The target was Ribonuclease P protein component, from unclassified Candidatus Hydrogenedentes.

Target sequence: MTGAASQRYFFPRTARITNKPLFQRVFSQGEKLWGRVFVCYVLVDAACERRLGLVVSRKVGGAVARNRVKRHIREFFRRNQHCMTPGLQLVVVARAPSATLSGTDCADELERLLGKHLRRDA

Starting nanobody, numbered sequentially along the chain: QVQLQESGGGLVQAGGSLRLSCAASGSTFSIDIMGWYRQAPGKQRELLASIGSDGSTNYADSVKDRFTISRDNAKNTVYLQINSLKPEDTAVYYCNSFILLGMDGFDDYWGQGTQVTVSS

The two are predicted to dock like this:
Amino acid sequence: MTGAASQRYFFPRTARITNKPLFQRVFSQGEKLWGRVFVCYVLVDAACERRLGLVVSRKVGGAVARNRVKRHIREFFRRNQHCMTPGLQLVVVARAPSATLSGTDCADELERLLGKHLRRDA
Amino acid sequence: QVQLQESGGGLVQAGGSLRLSCAASGSTFSIDIMGWYRQAPGKQRELLASIGSDGSTNYADSVKDRFTISRDNAKNTVYLQINSLKPEDTAVYYCNSFILLGMDGFDDYWGQGTQVTVSS
């Protein structure tokens, strides 16, 4: 039984960017953060819950590779959203090298990219 | 739809400098980010620096003090100034462009590379 453990890391459908207009808004108005394995577009809308959108194309690989990369990004978001700027609309675009990263390496890369958009310990 | 041609590489003494150029042609108005990578024999390709269409720049920590990326939008050209060169900087240097296709993905375009060789 794993239900109790999963509640600390809840990731409901309302935390997902699922439609083209919202993606387009983040792409056009958002800050771009460029990395070796990911490109992130971030837009802050204080009136909204934090949301995650994914762009994981065939450049990453086959269905298994793409699903693995999507899972790593979702795990990162779910585990770290409490440290993210309130109202953050985050789109993560996975580049081809992301296919070979472990979950830990993926999280490290995303944390580095997001920088100021994650709350710092101080 | 984008072609990238690097130039400016060559043989240089340790402590010297080079300016690498990357000329973009084709559908260049859609390029969102351009960047420079290098790859030494037997090593993975390493990201060095990037510049966005908004002029923002990012650098790898390993080169932050010695390398400078810039762009000339009129010429569709991105430059990498590489200073205080060391033998360990010897590599093929690649230009890359990133074009966002929205929800459907992205395109990456790569140049053929330019060799930089640093002699001691």
């Amino acid at each position: 039984m794993t239900g109790a453990a999963s509640q600390r890391y809840f990731f409901p459908r309302t935390a997902r960017i699922t439609n083209k207009p919202l993606f387009q808004r983040v792409f056009s108005q958002g800050e771009k953060l460029w990395g070796r394995v990911f490109v992130c577009y971030v837009l802050v809308d204080a009136a909204c819950e934090r949301r995650l959108g994914l762009v994981v194309s065939r450049k990453v690989g086959g269905a298994v590779a793409r699903n693995r990369v999507k899972r790593h990004i979702r795990e990162f978001f779910r585990r770290n959203q409490h440290c993210m700027t309130p109202g953050l609309q985050l789109v993560v675009v996975a580049r081809a090298p992301s296919a070979t990263l472990s979950g830990t390496d993926c999280a490290d890369e995303l944390e580095r990219l997001l920088g100021k958009h994650l709350r710092r310990d101080a | 739809q984008v072609q990238l041609q690097e130039s400016g590489g060559g043989l240089v003494q340790a402590g010297g400098s080079l300016r690498l150029s990357c000329a973009a042609s084709g559908s260049t108005f859609s390029i969102d980010i351009m960047g420079w990578y290098r790859q030494a024999p037997g090593k993975q390709r390493e990201l060095l620096a990037s510049i966005g269409s908004d002029g923002s720049t990012n650098y790898a920590d390993s080169v932050k003090d010695r390398f400078t990326i810039s762009r000339d939008n009129a010429k569709n050209t991105v430059y990498l100034q590489i200073n205080s060169l060391k033998p360990e900087d010897t590599a093929v240097y690649y230009c890359n462009s990133f074009i966002l296709l929205g929800m459907d993905g992205f395109d990456d375009y790569w140049g053929q590379g330019t060799q930089v060789t640093v002699s001691s």

All structures and binding effects here were computed, and none should be taken as an experimental result.

## Design 1

The binder's Gly52 to Ser changed a CDR2 residue with no steady contact, and Phe106 to Tyr changed a CDR3 ring resting on the target's Lys59, Val93, Ala94 and Arg95. Predicted affinity improved, making this the running best. Ser52 packed against the target's Lys32, while Tyr106 kept most of the ring's contacts and hydrogen-bonded to the backbone of target Ala96. Either addition could have helped.

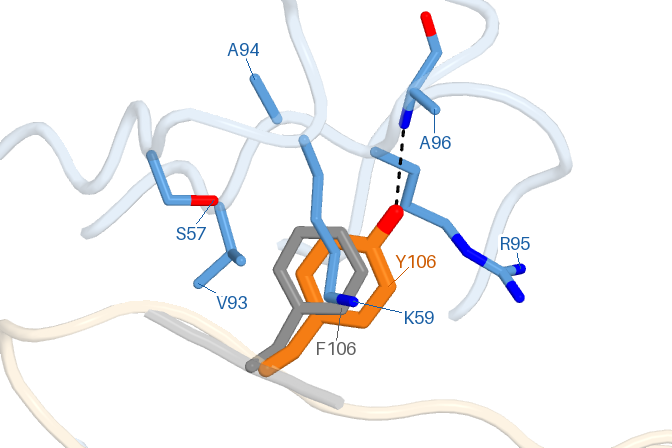
Phe106 to Tyr near target Lys59, Arg95 and Ala96, with the old side chain gray, the new one orange and target residues blue. Only one of the repeated predictions is pictured each time, with dashes for its possible hydrogen bonds; the text counts only contacts that most of the models share.

## Design 2

Ser50 to Tyr and Leu100 to Asp altered binder residues lying against the target's Trp34 and its Phe27 and Tyr41, respectively. Modelled with the target, the variant seemed a far weaker binder and was dropped. No reliable pose emerged. Burying a charge among aromatic rings was a plausible cost, though Tyr50 may have contributed.

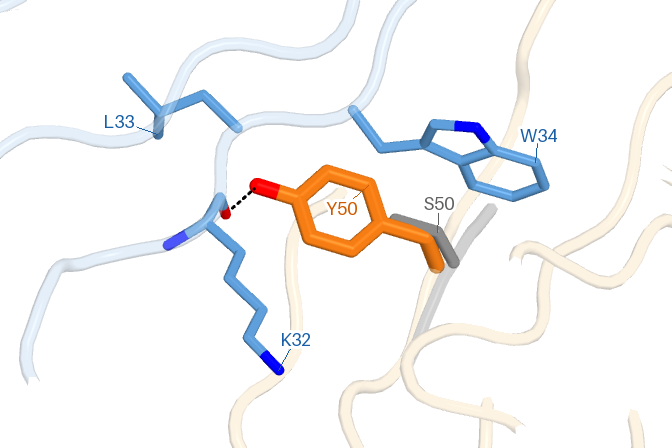
Ser50 to Tyr beside target Lys32, Leu33 and Trp34.

## Design 3

Ser53 to Tyr and Asn96 to Val replaced binder residues hydrogen-bonded to the target's Lys32 and Arg95, respectively; Asn96 also touched target Trp34. As I read the prediction, the pair was a large loss for binding. The complex could not be modelled confidently. Valine's side chain cannot hydrogen-bond, and tyrosine probably could not reproduce serine's short reach.

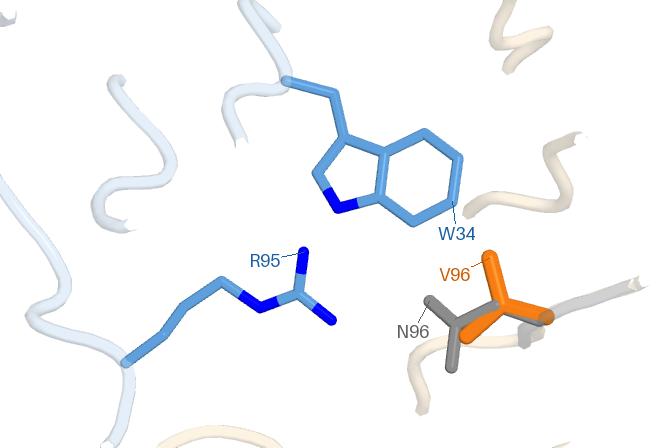
Asn96 to Val, overlaid on the earlier pose, with target Trp34 and Arg95.

## Design 4

The binder's Gly35 to Arg, in CDR1, accompanied Ser50 to Tyr. The glycine had grazed the target's Trp34, and the serine had packed against it. This binder was predicted to stick far worse than the running best. Its placement was uncertain, perhaps because two large side chains crowded the same tryptophan.

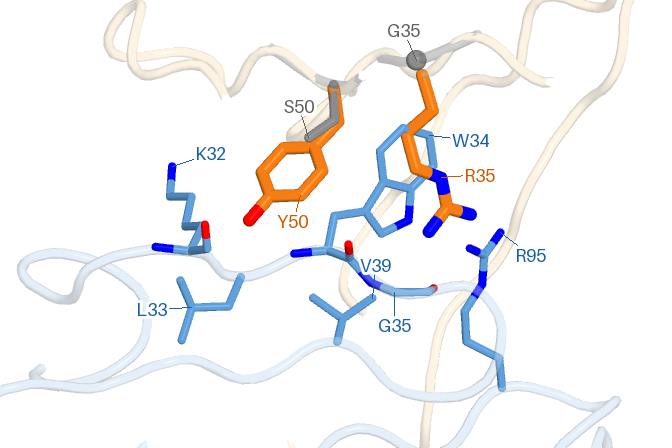
Ser50 to Tyr and Gly35 to Arg, overlaid on the earlier pose, around target Trp34.

## Design 5

Gly35 to Ile and Ser50 to Val changed the same binder positions beside target Trp34, while Leu100 to Met changed the contact with target Phe27 and Tyr41. Computed binding deteriorated sharply. With no dependable pose, the cause stayed unclear, but hydrophobic side chains alone evidently did not ensure a fit.

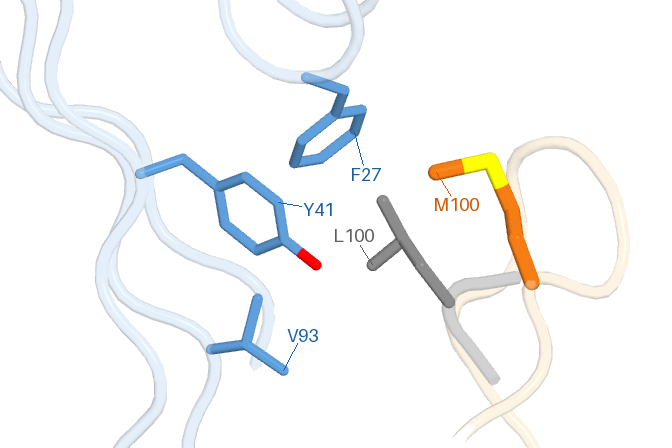
Leu100 to Met, overlaid on the earlier pose, with target Phe27, Tyr41 and Val93.

## Design 6

The mutations were Gly35 to Tyr, Phe98 to Tyr and Asp107 to Ser. Gly35 had brushed the target's Trp34, Phe98 had packed on its Trp34 and Val39, and Asp107 had formed a salt bridge with its Lys59. Against the running best, the variant was expected to bind much more weakly. No convincing complex formed in the model. Removing the charge and crowding the tryptophan were both possible causes.

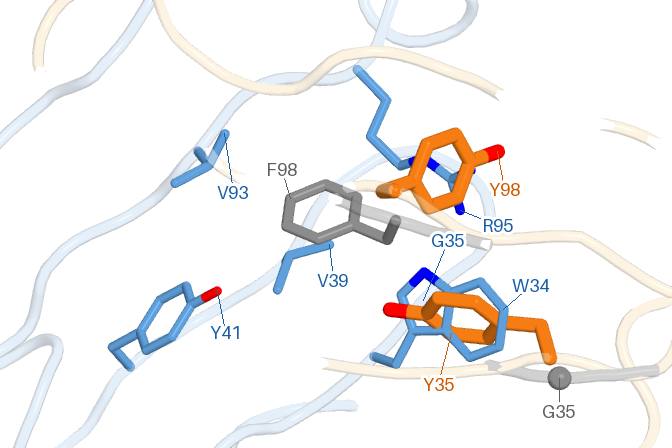
Phe98 to Tyr and Gly35 to Tyr, overlaid on the earlier pose, near target Trp34 and Val39.

## Design 7

Gly35 to Asn and Ser52 to Arg changed binder residues that had skimmed target Trp34 and packed on target Lys32, respectively. Predicted affinity declined. Asn35 hydrogen-bonded to Trp34 and Arg52 to the backbone of Lys32, but the binder's Asn96 lost its bond to target Arg95. That loss, or placing arginine beside lysine, may have outweighed the new bonds.

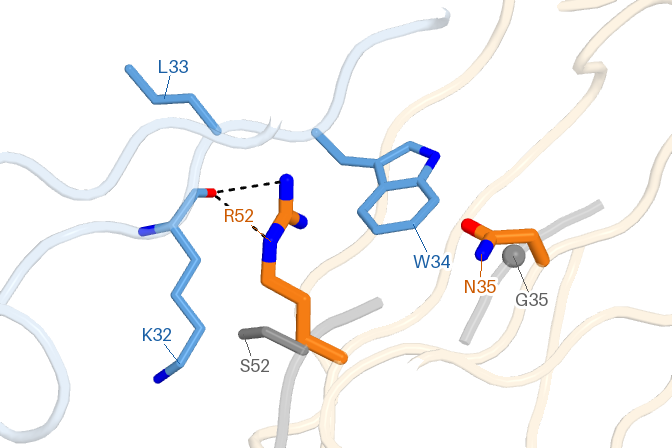
Ser52 to Arg and Gly35 to Asn beside target Lys32 and Trp34.

## Design 8

Asn96 to Tyr and Tyr106 to His replaced two binder residues that contacted target Arg95, the second also bonding to the backbone of target Ala96. In the modelled complex, the variant appeared a far weaker binder. Tyr96 packed on the target's Trp34 and His106 on its Lys59 and Val93, but neither held Arg95, and the Ala96 bond was gone. Releasing this target loop probably explained the drop.

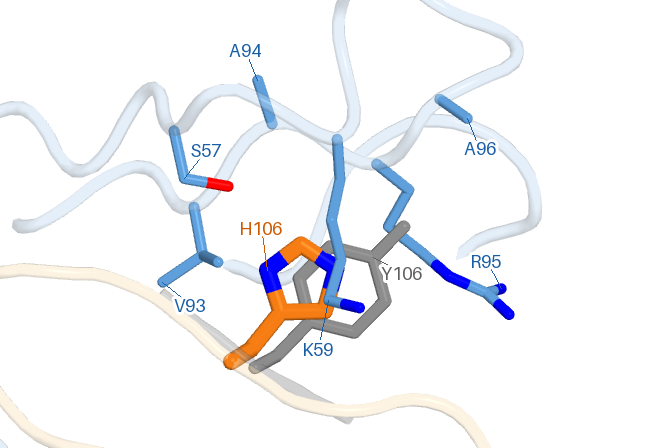
Tyr106 to His near target Lys59, Val93, Arg95 and Ala96.

## Design 9

Ser50 to Thr came with Asn96 to Leu and Asp108 to Met. Ser50 and Asn96 had touched the target's Trp34, while Asn96 and Asp108 had held its Arg95 by a hydrogen bond and a salt bridge. I read the computed result as a heavy loss for binding. The binder docked differently, with Thr50 at target Gln24, Met108 along target Val55 to Ser57, and Leu96 without a steady partner. Removing both polar partners of Arg95 may have unmoored the original pose.

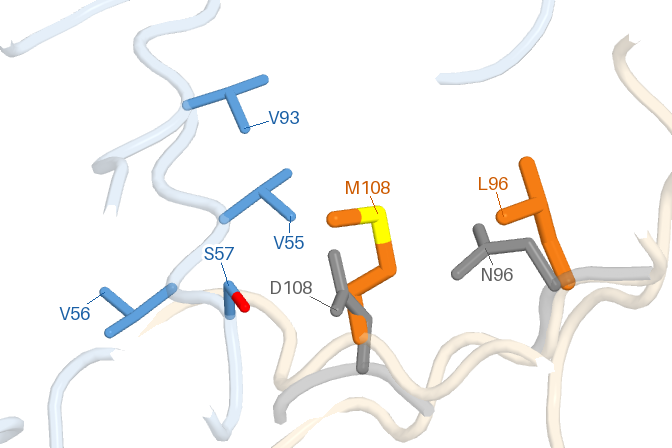
Asp108 to Met and Asn96 to Leu, with the old binder overlaid on the new pose, near target Val55, Val56 and Ser57.

## Design 10

In CDR3, Met103 to Leu changed a residue packed on the target's helical Lys20 and Phe23, and Asp104 to Arg changed one just reaching its Val55 and Ser57. This binder was predicted to stick better than the running best and took its place. Leu103 kept the same partners, and Arg104 only grazed Ser57. The contacts did not explain the gain, though the less flexible leucine may have suited the helix surface.

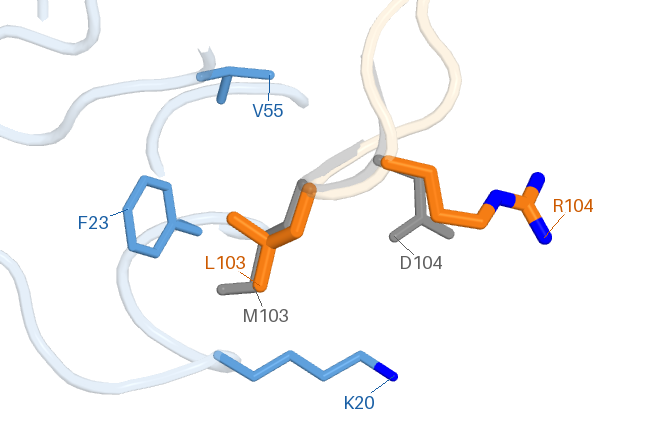
Met103 to Leu and Asp104 to Arg with target Lys20, Phe23 and Val55.

## Design 11

Phe98 to Leu, Tyr106 to Pro and Asp107 to Gly all fell in CDR3. Phe98 had rested on the target's Val39 and Arg95, Tyr106 had spanned its Lys59 and the region from Val93 to Ala96, and Asp107 had paired with Lys59. Modelled binding deteriorated greatly. No trustworthy pose remained. The mutations removed two rings and a charge, and proline beside glycine may have reshaped the loop.

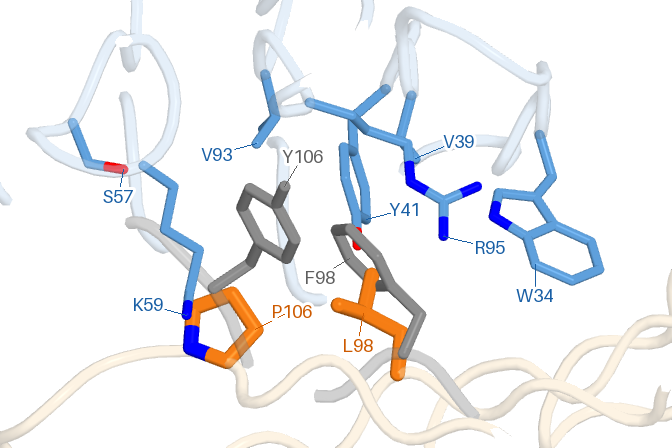
Tyr106 to Pro and Phe98 to Leu, overlaid on the earlier pose, near target Val39, Lys59 and Arg95.

## Design 12

The binder's Asp32 to Glu lengthened a residue by then only loosely touching target Lys32 and Tyr41, and Leu100 to Ile reshaped the contact with target Phe27 and Tyr41. Compared with the running best, the variant bound more weakly in the prediction. Glu32 remained marginal, while Ile100 kept Phe27 but traded Tyr41 for target Val93. Leucine's shape may have fitted this surface better.

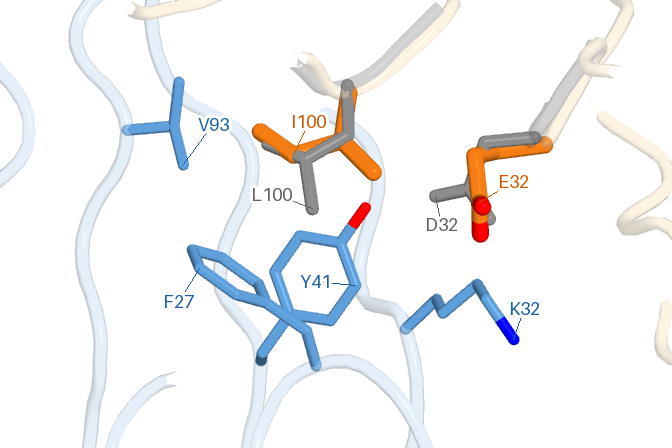
Leu100 to Ile and Asp32 to Glu with target Phe27, Lys32, Tyr41 and Val93.

## Design 13

Met34 to Val and Ser50 to Phe changed binder residues that had, respectively, grazed and packed against the target's Trp34. Computed affinity declined. Both new residues kept much the same contacts, leaving the decline unexplained. A ring could evidently be accommodated at position 50, but it found no new partner.

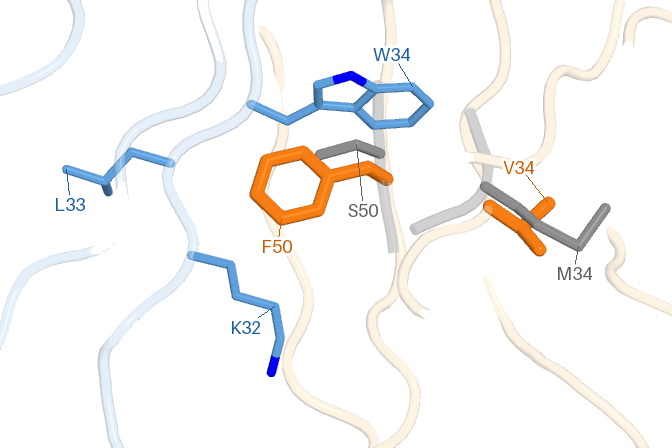
Ser50 to Phe and Met34 to Val beside target Trp34.

## Design 14

Phe98 to Met replaced the binder's ring on target Val39 and Arg95, and Asp108 to Glu lengthened the acid paired with Arg95. Modelled in complex, this variant seemed a stronger binder and became the running best. Met98 kept both partners and added target Trp34, while Glu108 preserved the salt bridge.

The binder's Tyr37, Leu47 and Ser50 came away from Trp34, but its Leu100, Leu103 and Tyr106 gained contacts with target Lys32, Phe27 and Lys59, respectively. A flexible methionine, a longer acid or both may have let CDR3 settle more closely.

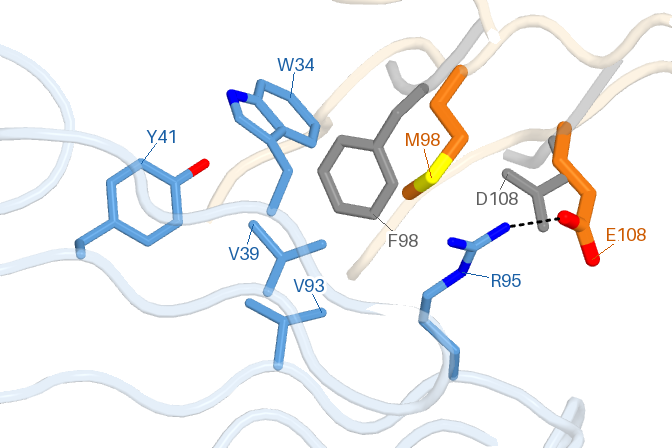
Phe98 to Met and Asp108 to Glu with target Trp34, Val39 and Arg95.

## Design 15

Tyr106 to Met removed the binder's ring that lay on target Lys59 and Arg95 and bonded to the Ala96 backbone, while Glu108 to Thr removed the acid bridging to Arg95. To my eye, the prediction showed a major loss for binding. The pose was unresolved, plausibly because both mutations loosened the hold on the same arginine.

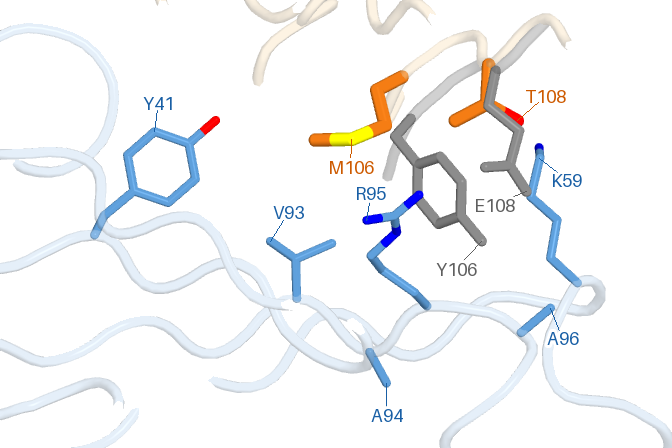
Tyr106 to Met and Glu108 to Thr, overlaid on the earlier pose, near target Lys59, Arg95 and Ala96.

## Design 16

Ser52 to Asp, Leu100 to Phe and Gly105 to Ser were combined. Ser52 had skimmed the target's Trp34, Leu100 had packed on its Lys32, Trp34 and Tyr41, and Gly105 had brushed its Val55 and Val93. The resulting binder was expected to stick much worse than the running best. It could not be placed reliably. Phenylalanine may have misfitted the leucine site, or serine may have strained the loop.

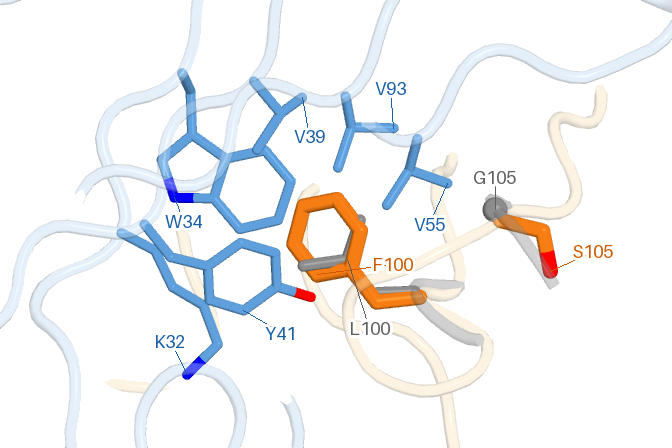
Leu100 to Phe and Gly105 to Ser, overlaid on the earlier pose, near target Trp34, Tyr41, Val55 and Val93.

## Design 17

Gly102 to Phe and Arg104 to Leu changed CDR3 residues lightly touching the target, the first at Phe27 and Val55 and the second at Val55 and Ser57. Predicted binding deteriorated. Phe102 packed on Phe27, while Leu104 stayed peripheral. The contacts offered no explanation, although the loop may have needed glycine's flexibility.

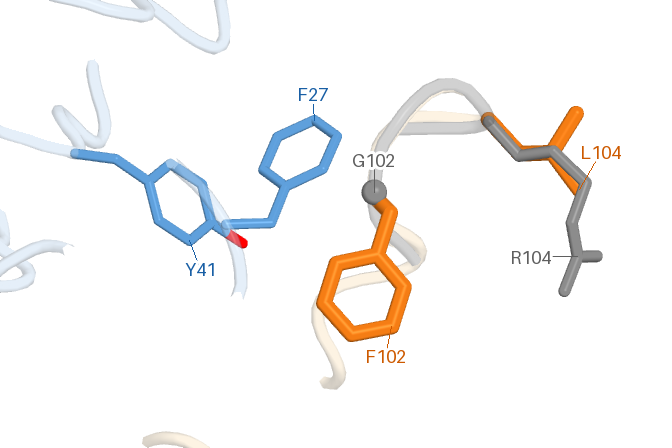
Gly102 to Phe and Arg104 to Leu with target Phe27 and Tyr41.

## Design 18

The binder's Phe29 to Ser and Asp54 to Gly changed residues without steady contacts, while Ile33 to Leu changed one packed on target Trp34. Set against the running best, the variant was computed to bind more tightly and was kept. Leu33 stayed on Trp34, and Ser29 and Gly54 remained unengaged. The binder's Ser52 gained packing on Trp34, and its Leu100 left target Tyr41. CDR1 and CDR2 may have settled better around the tryptophan, but no single mutation could be credited.

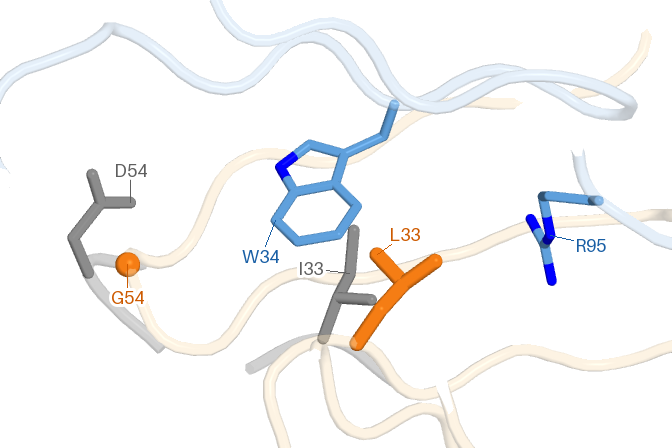
Ile33 to Leu and Asp54 to Gly with target Trp34 and Arg95.

## What the predictions favored

Design 18 was the best overall, with a confidently modelled interface and far better predicted binding than the start. It carried the mutations of designs 1, 10, 14 and 18.

Final sequence: QVQLQESGGGLVQAGGSLRLSCAASGSTSSIDLMGWYRQAPGKQRELLASISSGGSTNYADSVKDRFTISRDNAKNTVYLQINSLKPEDTAVYYCNSMILLGLRGYDEYWGQGTQVTVSS

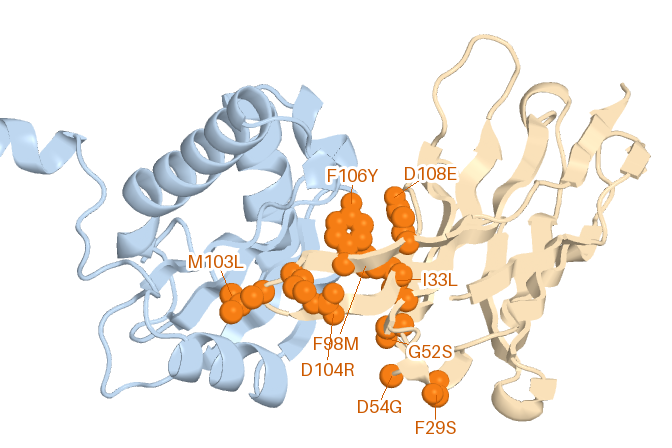
The final complex, with the target pale blue, the binder pale orange and side chains differing from the start as orange spheres.

The predictions favored flexible or aliphatic side chains on the target's exposed strands. The binder's Met98 and Leu100 covered target Trp34 and Val39, and its Asp32, Leu33 and Ser52 also gathered around Trp34. Binder Leu103 covered the helical patch of target Lys20, Phe23 and Phe27, and framework Leu47 rested on target Arg36.

The target's Lys59 and Arg95 favored an aromatic ring and acidic partners. The binder's Tyr106 lay against both and hydrogen-bonded to target Ala96, while its Asp107 paired with Lys59. The favored designs also kept Asn96 and an acid at binder position 108, although their earlier bonds to Arg95 were not among the final contacts.

Every variant that enlarged the binder's Gly35, replaced its Ser50, Asn96, Leu100 or Tyr106, or removed the charge at 107 or 108 was predicted to bind worse. Since mutations always came in groups, these were cautions rather than isolated effects. Overall, the predictions favored modest changes of shape that preserved the polar anchors, and disfavored added bulk around the target's Trp34.